# Tuning a minibinder along a strand of HypA

The target was HypA from Eubacteriales, a maturation factor that helps deliver nickel to hydrogenases. The site comprised a strand near its C-terminus and the adjoining face of a helix near its N-terminus.

Target sequence: MHEMSYVLRLVNLAEEAAREQQAKRVTRILVSVGETSGVLPEYLHKYYTKAVQGTLLEGSVLETVDDPVVAVCSDCGLSYHPEKEHCYACPACGSNRADLSGGRGVKLVNIEIDGE

Starting binder, 71 residues: QLAKTIRIKVGGKTVIFFEENLFMALKAVRYYIENGLKDSLSVTFDKPDEDDEDDEIYEELIDEILDLLNQ

A model of the two together, with the target as the first chain:
């Protein structure tokens, strides 16, 4: 059950962070899912309720946000998402020279905790 | 063990931002101020003992958030 392993890692990280803040419970977590991570957000959601049972996250909401690859064209400076329709080249000038960022990993962005 | 965090307390809730996503705390502070929550807004910056003291990006982020809070 490889998808559950990803969810359990995120839950463990969130619970550790909550305990360091001496939180009584977690109400929400936000996770960024990198375009190139090989993880689909639907798998995280599918297993989340089960994964949080018995933790400080029980009853919490999982939210995800996409972390796409962003290219900055070295020739014209346009910021764009590489698309297959343009052979992954700059859509403005056709350059294949770009600096790439983003789109990697599955990361805990934040947690929300109740109380003070 | 988490390295750097930014904690935002607002409206009885606490939201904690981590490491590579600390810049999103700035967006959150801006959002809360724009929605009239400034009076209930408190921000805490946590830095572990082991981190380098010369993290310019983190310090610049702190300065921007403090500027928003003092406007």

None of these binders was made or assayed, so the structures and outcomes are all predictions.

The binder's second strand paired with the target strand, with backbone hydrogen bonds from binder T14, I16 and F18 to target I113, I111 and V109, respectively. The side chains of binder I16 and F18 also reached the target helix, while binder K13, V15 and F17 lay over target E112 and N110.

## 1. Positions 2, 15 and 21

The first candidate combined L to N at position 2, V to I at position 15 and N to E at position 21. Binder L2 had grazed target A17 and E20, V15 had rested on target N110 and E112, and N21 on target V109.

It ranked better and became the parent. N2 had no lasting contact, I15 kept only N110, and E21 stayed on V109, while binder R7 lost its hydrogen bond to target Q21. These contacts did not explain the gain, and no single replacement could be credited.

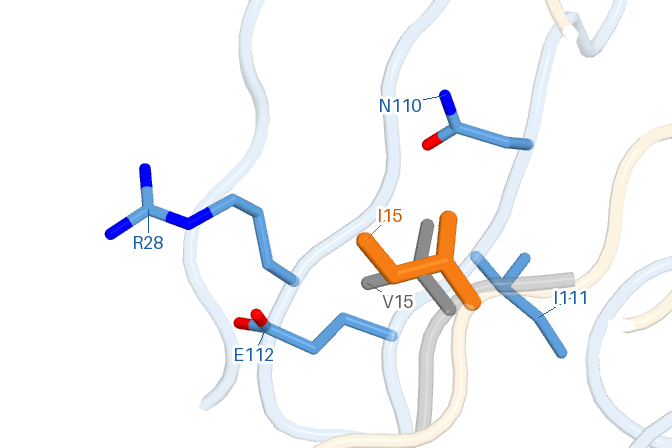
V to I at position 15 beside target N110 and E112, with the old side chain gray, the new one orange and target residues blue. In every panel, a dashed line is a polar contact in that particular model; the text counts only contacts that most of the models share.

## 2. Position 18

F to Y at position 18 added a hydroxyl to a ring nestled among target A17, L108, N110 and I111. The candidate ranked far worse and was dropped. It could not be placed reliably on the target, perhaps because this largely nonpolar pocket had neither room nor a partner for a hydroxyl.

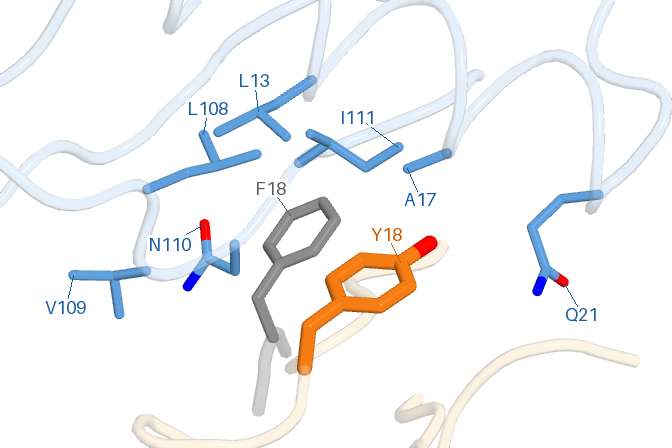
F to Y at position 18 among target A17, L108, N110 and I111.

## 3. Position 22

In the binder's first helix, L to A at position 22 shortened a residue with no persistent target contact. The ranking hardly moved, and the parent stayed. Alanine was equally uninvolved, consistent with a position outside the interface, although binder E20 gained a salt bridge to target K107.

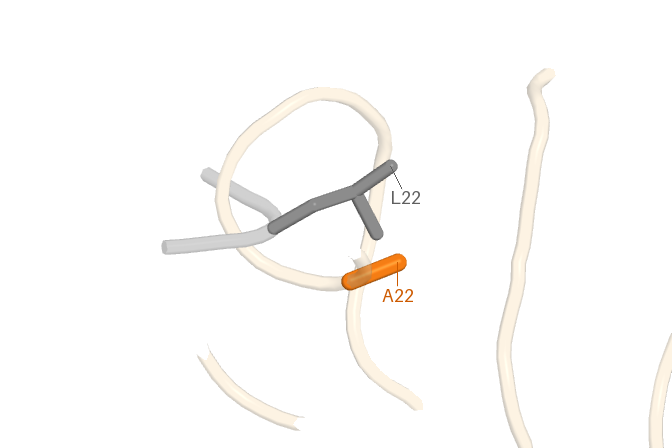
L to A at position 22, with no target residue near enough to draw.

## 4. Position 17

F to N at position 17 put a small amide in place of the ring lying against target N110. This ranked far worse and was discarded. No dependable bound arrangement emerged. Asparagine offers less packing surface and favors strands less, and either could have mattered.

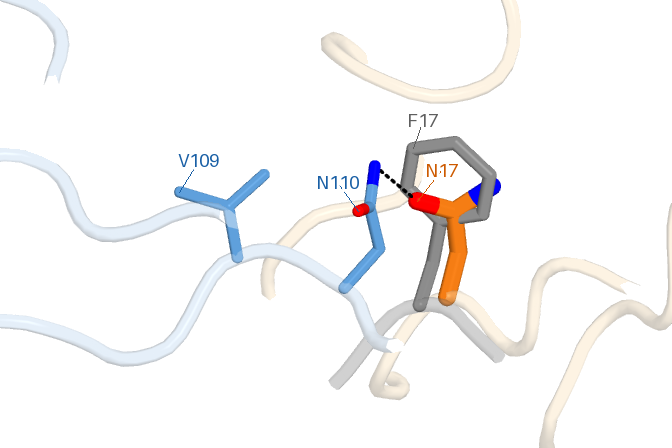
F to N at position 17 beside target V109 and N110.

## 5. Position 12

G to A at position 12 altered the loop before the binder's second strand, where glycine had made a backbone hydrogen bond with target G115. The candidate ranked level with the parent and was not kept. Alanine only brushed target I113, D114 and G115, suggesting that the bond had contributed little.

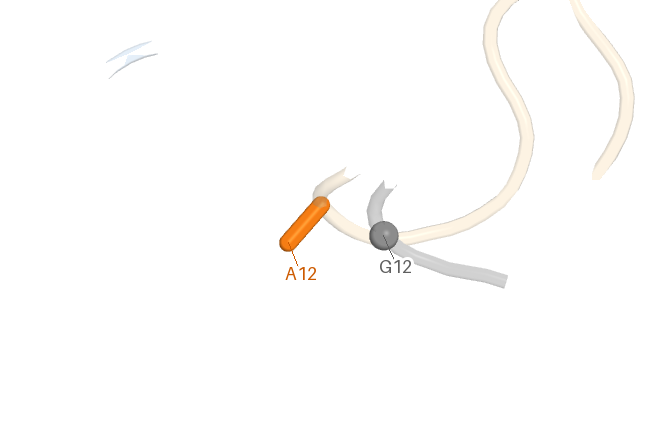
G to A at position 12, with no target residue within drawing distance.

## 6. Position 7

On the binder's first strand, R to Y at position 7 replaced an arginine leaning on target Q21. The ranking was about the same, so arginine remained. Tyrosine kept the contact and added a hydrogen bond to Q21, which may have offered little over bonding with water.

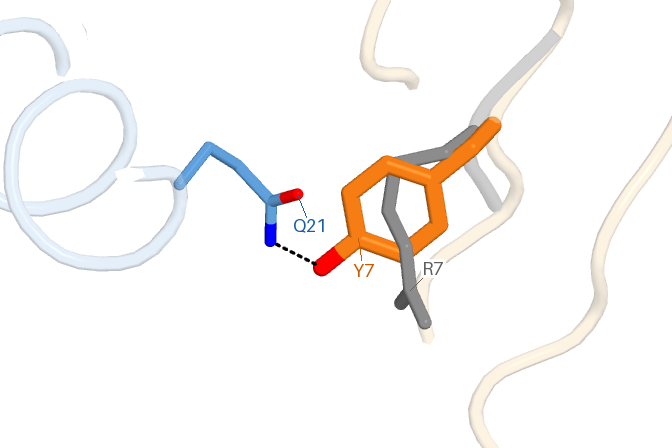
R to Y at position 7 next to target Q21.

## 7. Position 17

F to Y at position 17 gave a hydroxyl to the ring covering target N110. It ranked much like the parent, which was retained. Tyrosine lay against target V109 and N110 and hydrogen-bonded to the latter, and binder R7 regained its bond to target Q21. Unlike position 18, this one apparently accommodated either ring.

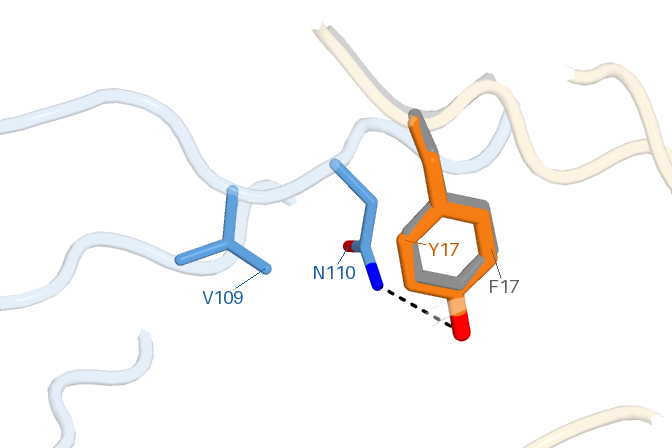
F to Y at position 17 over target V109 and N110.

## 8. Positions 1 and 13

This candidate paired Q to S at position 1 with K to R at position 13. Binder Q1 had no regular partner, whereas K13 lay against target E112 in a salt bridge.

The pair ranked better and was carried forward. S1 skimmed target E16, and R13 preserved the E112 interactions despite approaching the positive charge of target R28. Binder I15 now touched E112 too. Improved packing around that glutamate may have helped, but the replacements were not tried separately.

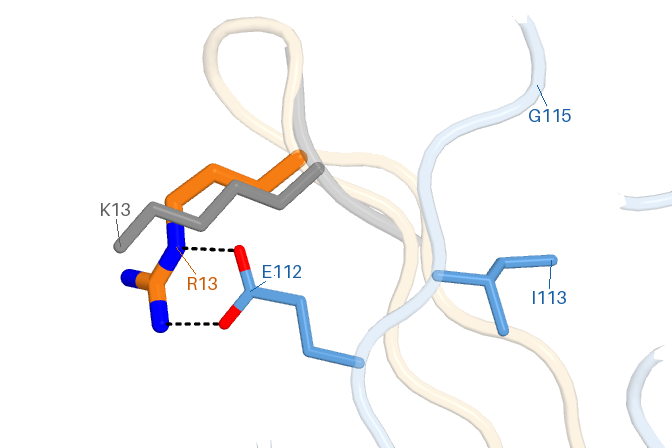
K to R at position 13 with target E112, I113 and G115.

## 9. Position 7

R to K at position 7 conserved the charge of a residue that, in this parent, both touched and hydrogen-bonded to target Q21. Lysine ranked better and entered the parent. It kept the hydrogen bond but lost the packing, so the contacts gave no clear reason for the improvement.

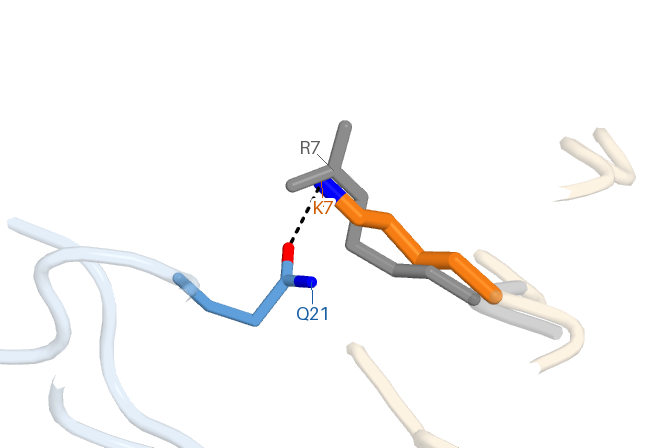
R to K at position 7 beside target Q21.

## 10. Positions 13 and 21

R to H at position 13 came with E to L at position 21. Binder R13 had formed the salt bridge to target E112, and E21, in a loop, had rested against target K107 and V109.

The combination ranked far worse and was set aside. Histidine still touched E112, with a hydrogen bond replacing the salt bridge, and leucine kept both neighbors. Losing charge complementary to E112, K107 or both was a plausible cause.

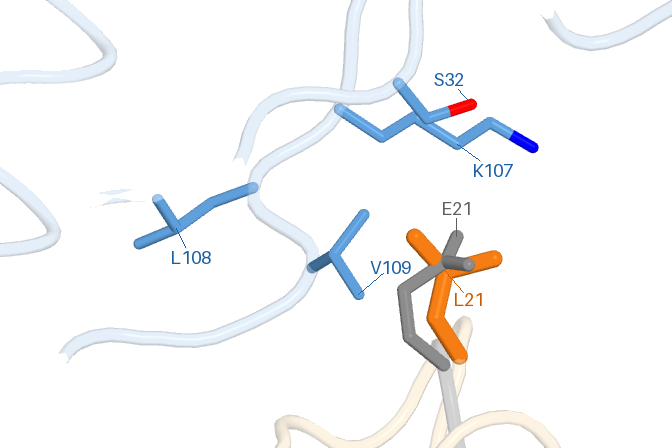
E to L at position 21 near target S32, K107 and V109.

## 11. Positions 16 and 20

Here the replacements were I to A at position 16 and E to Q at position 20. Binder I16 had fitted against target Q21, I111 and I113, while binder E20 had no stable contact in this parent.

The candidate ranked far worse, leaving the parent unchanged, and yielded no trustworthy complex. Removing hydrophobic bulk from the middle of the paired strand seemed the likelier cause, though it was not isolated.

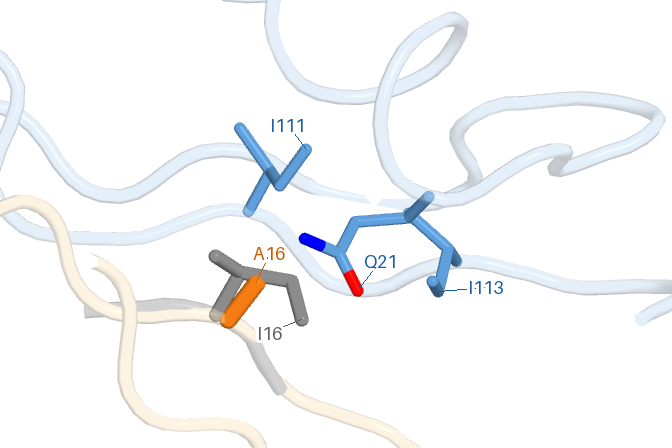
I to A at position 16 among target Q21, I111 and I113.

## 12. Position 46

D to L at position 46 changed a residue on the binder's third strand that just reached target Q21. The result ranked better and became the parent. Leucine's own contact was equally faint, but binder K7 settled against Q21, and both K7 and K9 gained salt bridges to target E116. Binder F17 lost a contact with target V109. Removing a nearby negative charge may have freed the lysines to engage the target.

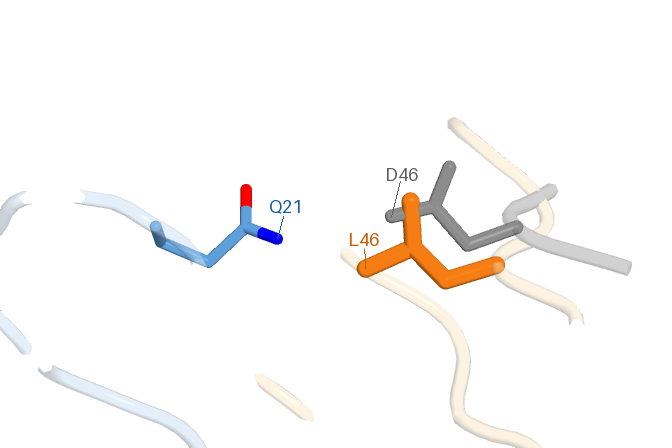
D to L at position 46 near target Q21.

## 13. Positions 9, 15 and 17

This candidate carried K to M at position 9, I to V at position 15 and F to M at position 17. Binder K9 had paired with target E116, I15 had covered target N110 and E112, and F17 had lain on N110.

It ranked far worse and went no further. V15 kept its neighbors, but M9 disengaged and M17 only grazed target V109 and N110. Binder K7 lost its E116 bridge and Q21 packing, and binder E21 a hydrogen bond to target S32, although binder L46 now rested on Q21. The missing ring and salt bridges were both reasonable suspects.

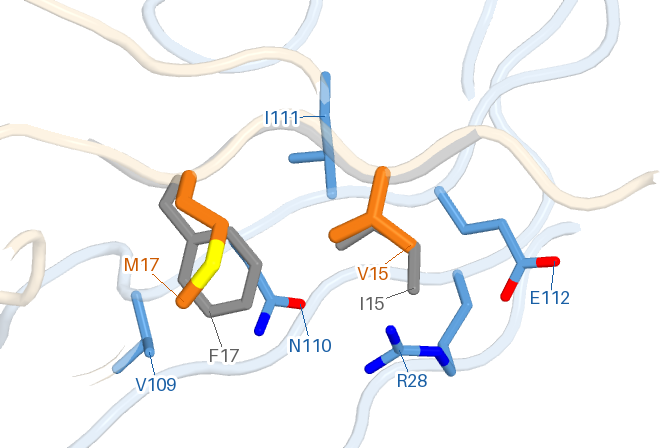
I to V at position 15 and F to M at position 17 along target V109, N110 and E112.

## 14. Position 3

A to M at position 3 lengthened a residue in the binder's N-terminal loop that had no consistent target contact. This ranked better and was adopted. Methionine reached target L13, and binder S1 gained a hydrogen bond to target E20. The longer nonpolar side chain probably helped anchor the loop to the helix.

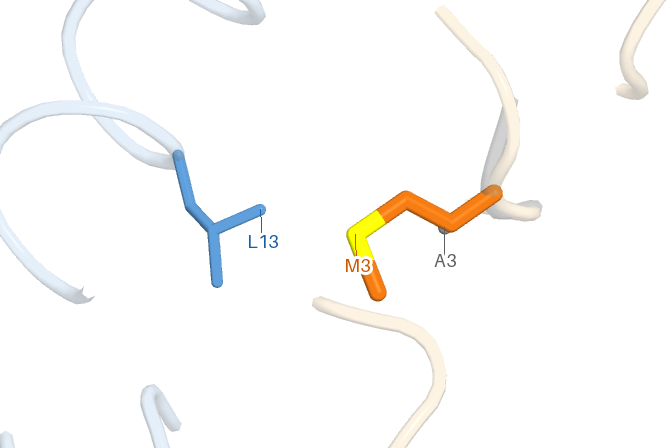
A to M at position 3 beside target L13.

## 15. Position 18

F to P at position 18 replaced the residue that filled the pocket of target A17, L108, N110 and I111 and bonded to the backbone of target V109.

Proline ranked far worse and was rejected. It retained only L108, and although binder N2 and M3 gained contacts on the target helix, binder K7 lost its hydrogen bond to Q21. Proline lacks both an aromatic ring and a backbone NH, so it likely disrupted packing and strand pairing together.

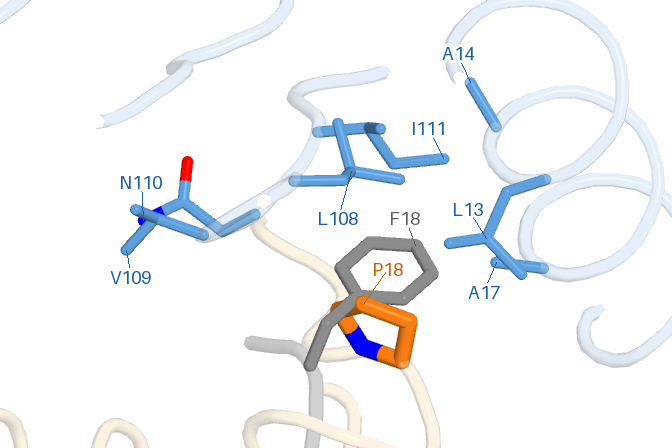
F to P at position 18 among target A17, L108, V109 and I111.

## 16. Position 17

F to A at position 17 reduced the side chain over target N110 to a methyl group. The candidate ranked far worse, and the parent stood. Alanine scarcely reached target V109 and N110. Alongside the asparagine, tyrosine and methionine-containing candidates, this suggested that the position needed a broad aromatic face.

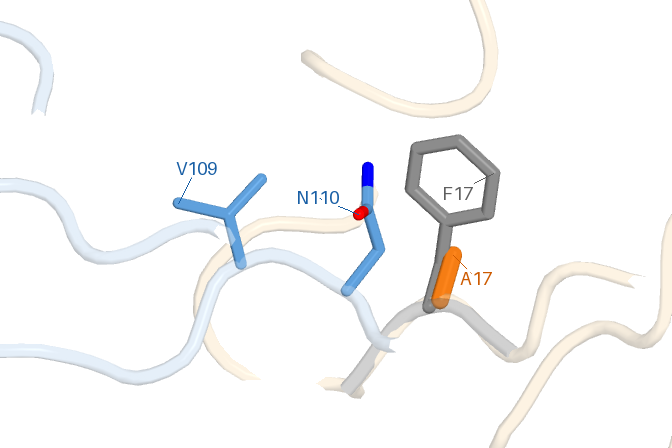
F to A at position 17 beside target V109 and N110.

## The resulting design and what HypA wants

Candidate 14 was the best overall and ranked far better than the start. It carried the new residues S1, N2, M3, K7, R13, I15, E21 and L46.

Its sequence: SNMKTIKIKVGGRTIIFFEEELFMALKAVRYYIENGLKDSLSVTFLKPDEDDEDDEIYEELIDEILDLLNQ

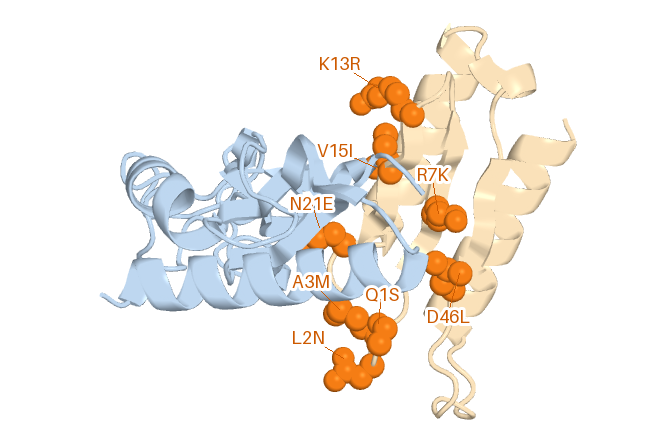
The whole final complex, with the target pale blue, the binder pale orange and side chains that differ from the start as orange spheres.

The predictions favored a binder strand paired with target V109 to I113 through binder T14, I16 and F18. They preferred phenylalanine at position 18, an aromatic ring (F or Y) at position 17 over target N110, and probably a bulky hydrophobic residue at position 16.

Around that core, they favored methionine at position 3 against target L13, lysine at position 7 near target Q21 and E116, and leucine over aspartate at position 46. Complementary charges also appeared useful, with binder K9, R13 and E21 facing target E116, E112 and K107, respectively, though that evidence came from combined replacements.

The predictions argued against tyrosine or proline at position 18 and small side chains at position 17. Less certainly, they also discouraged trimming binder I16 or neutralizing the charges at either end of the paired strand.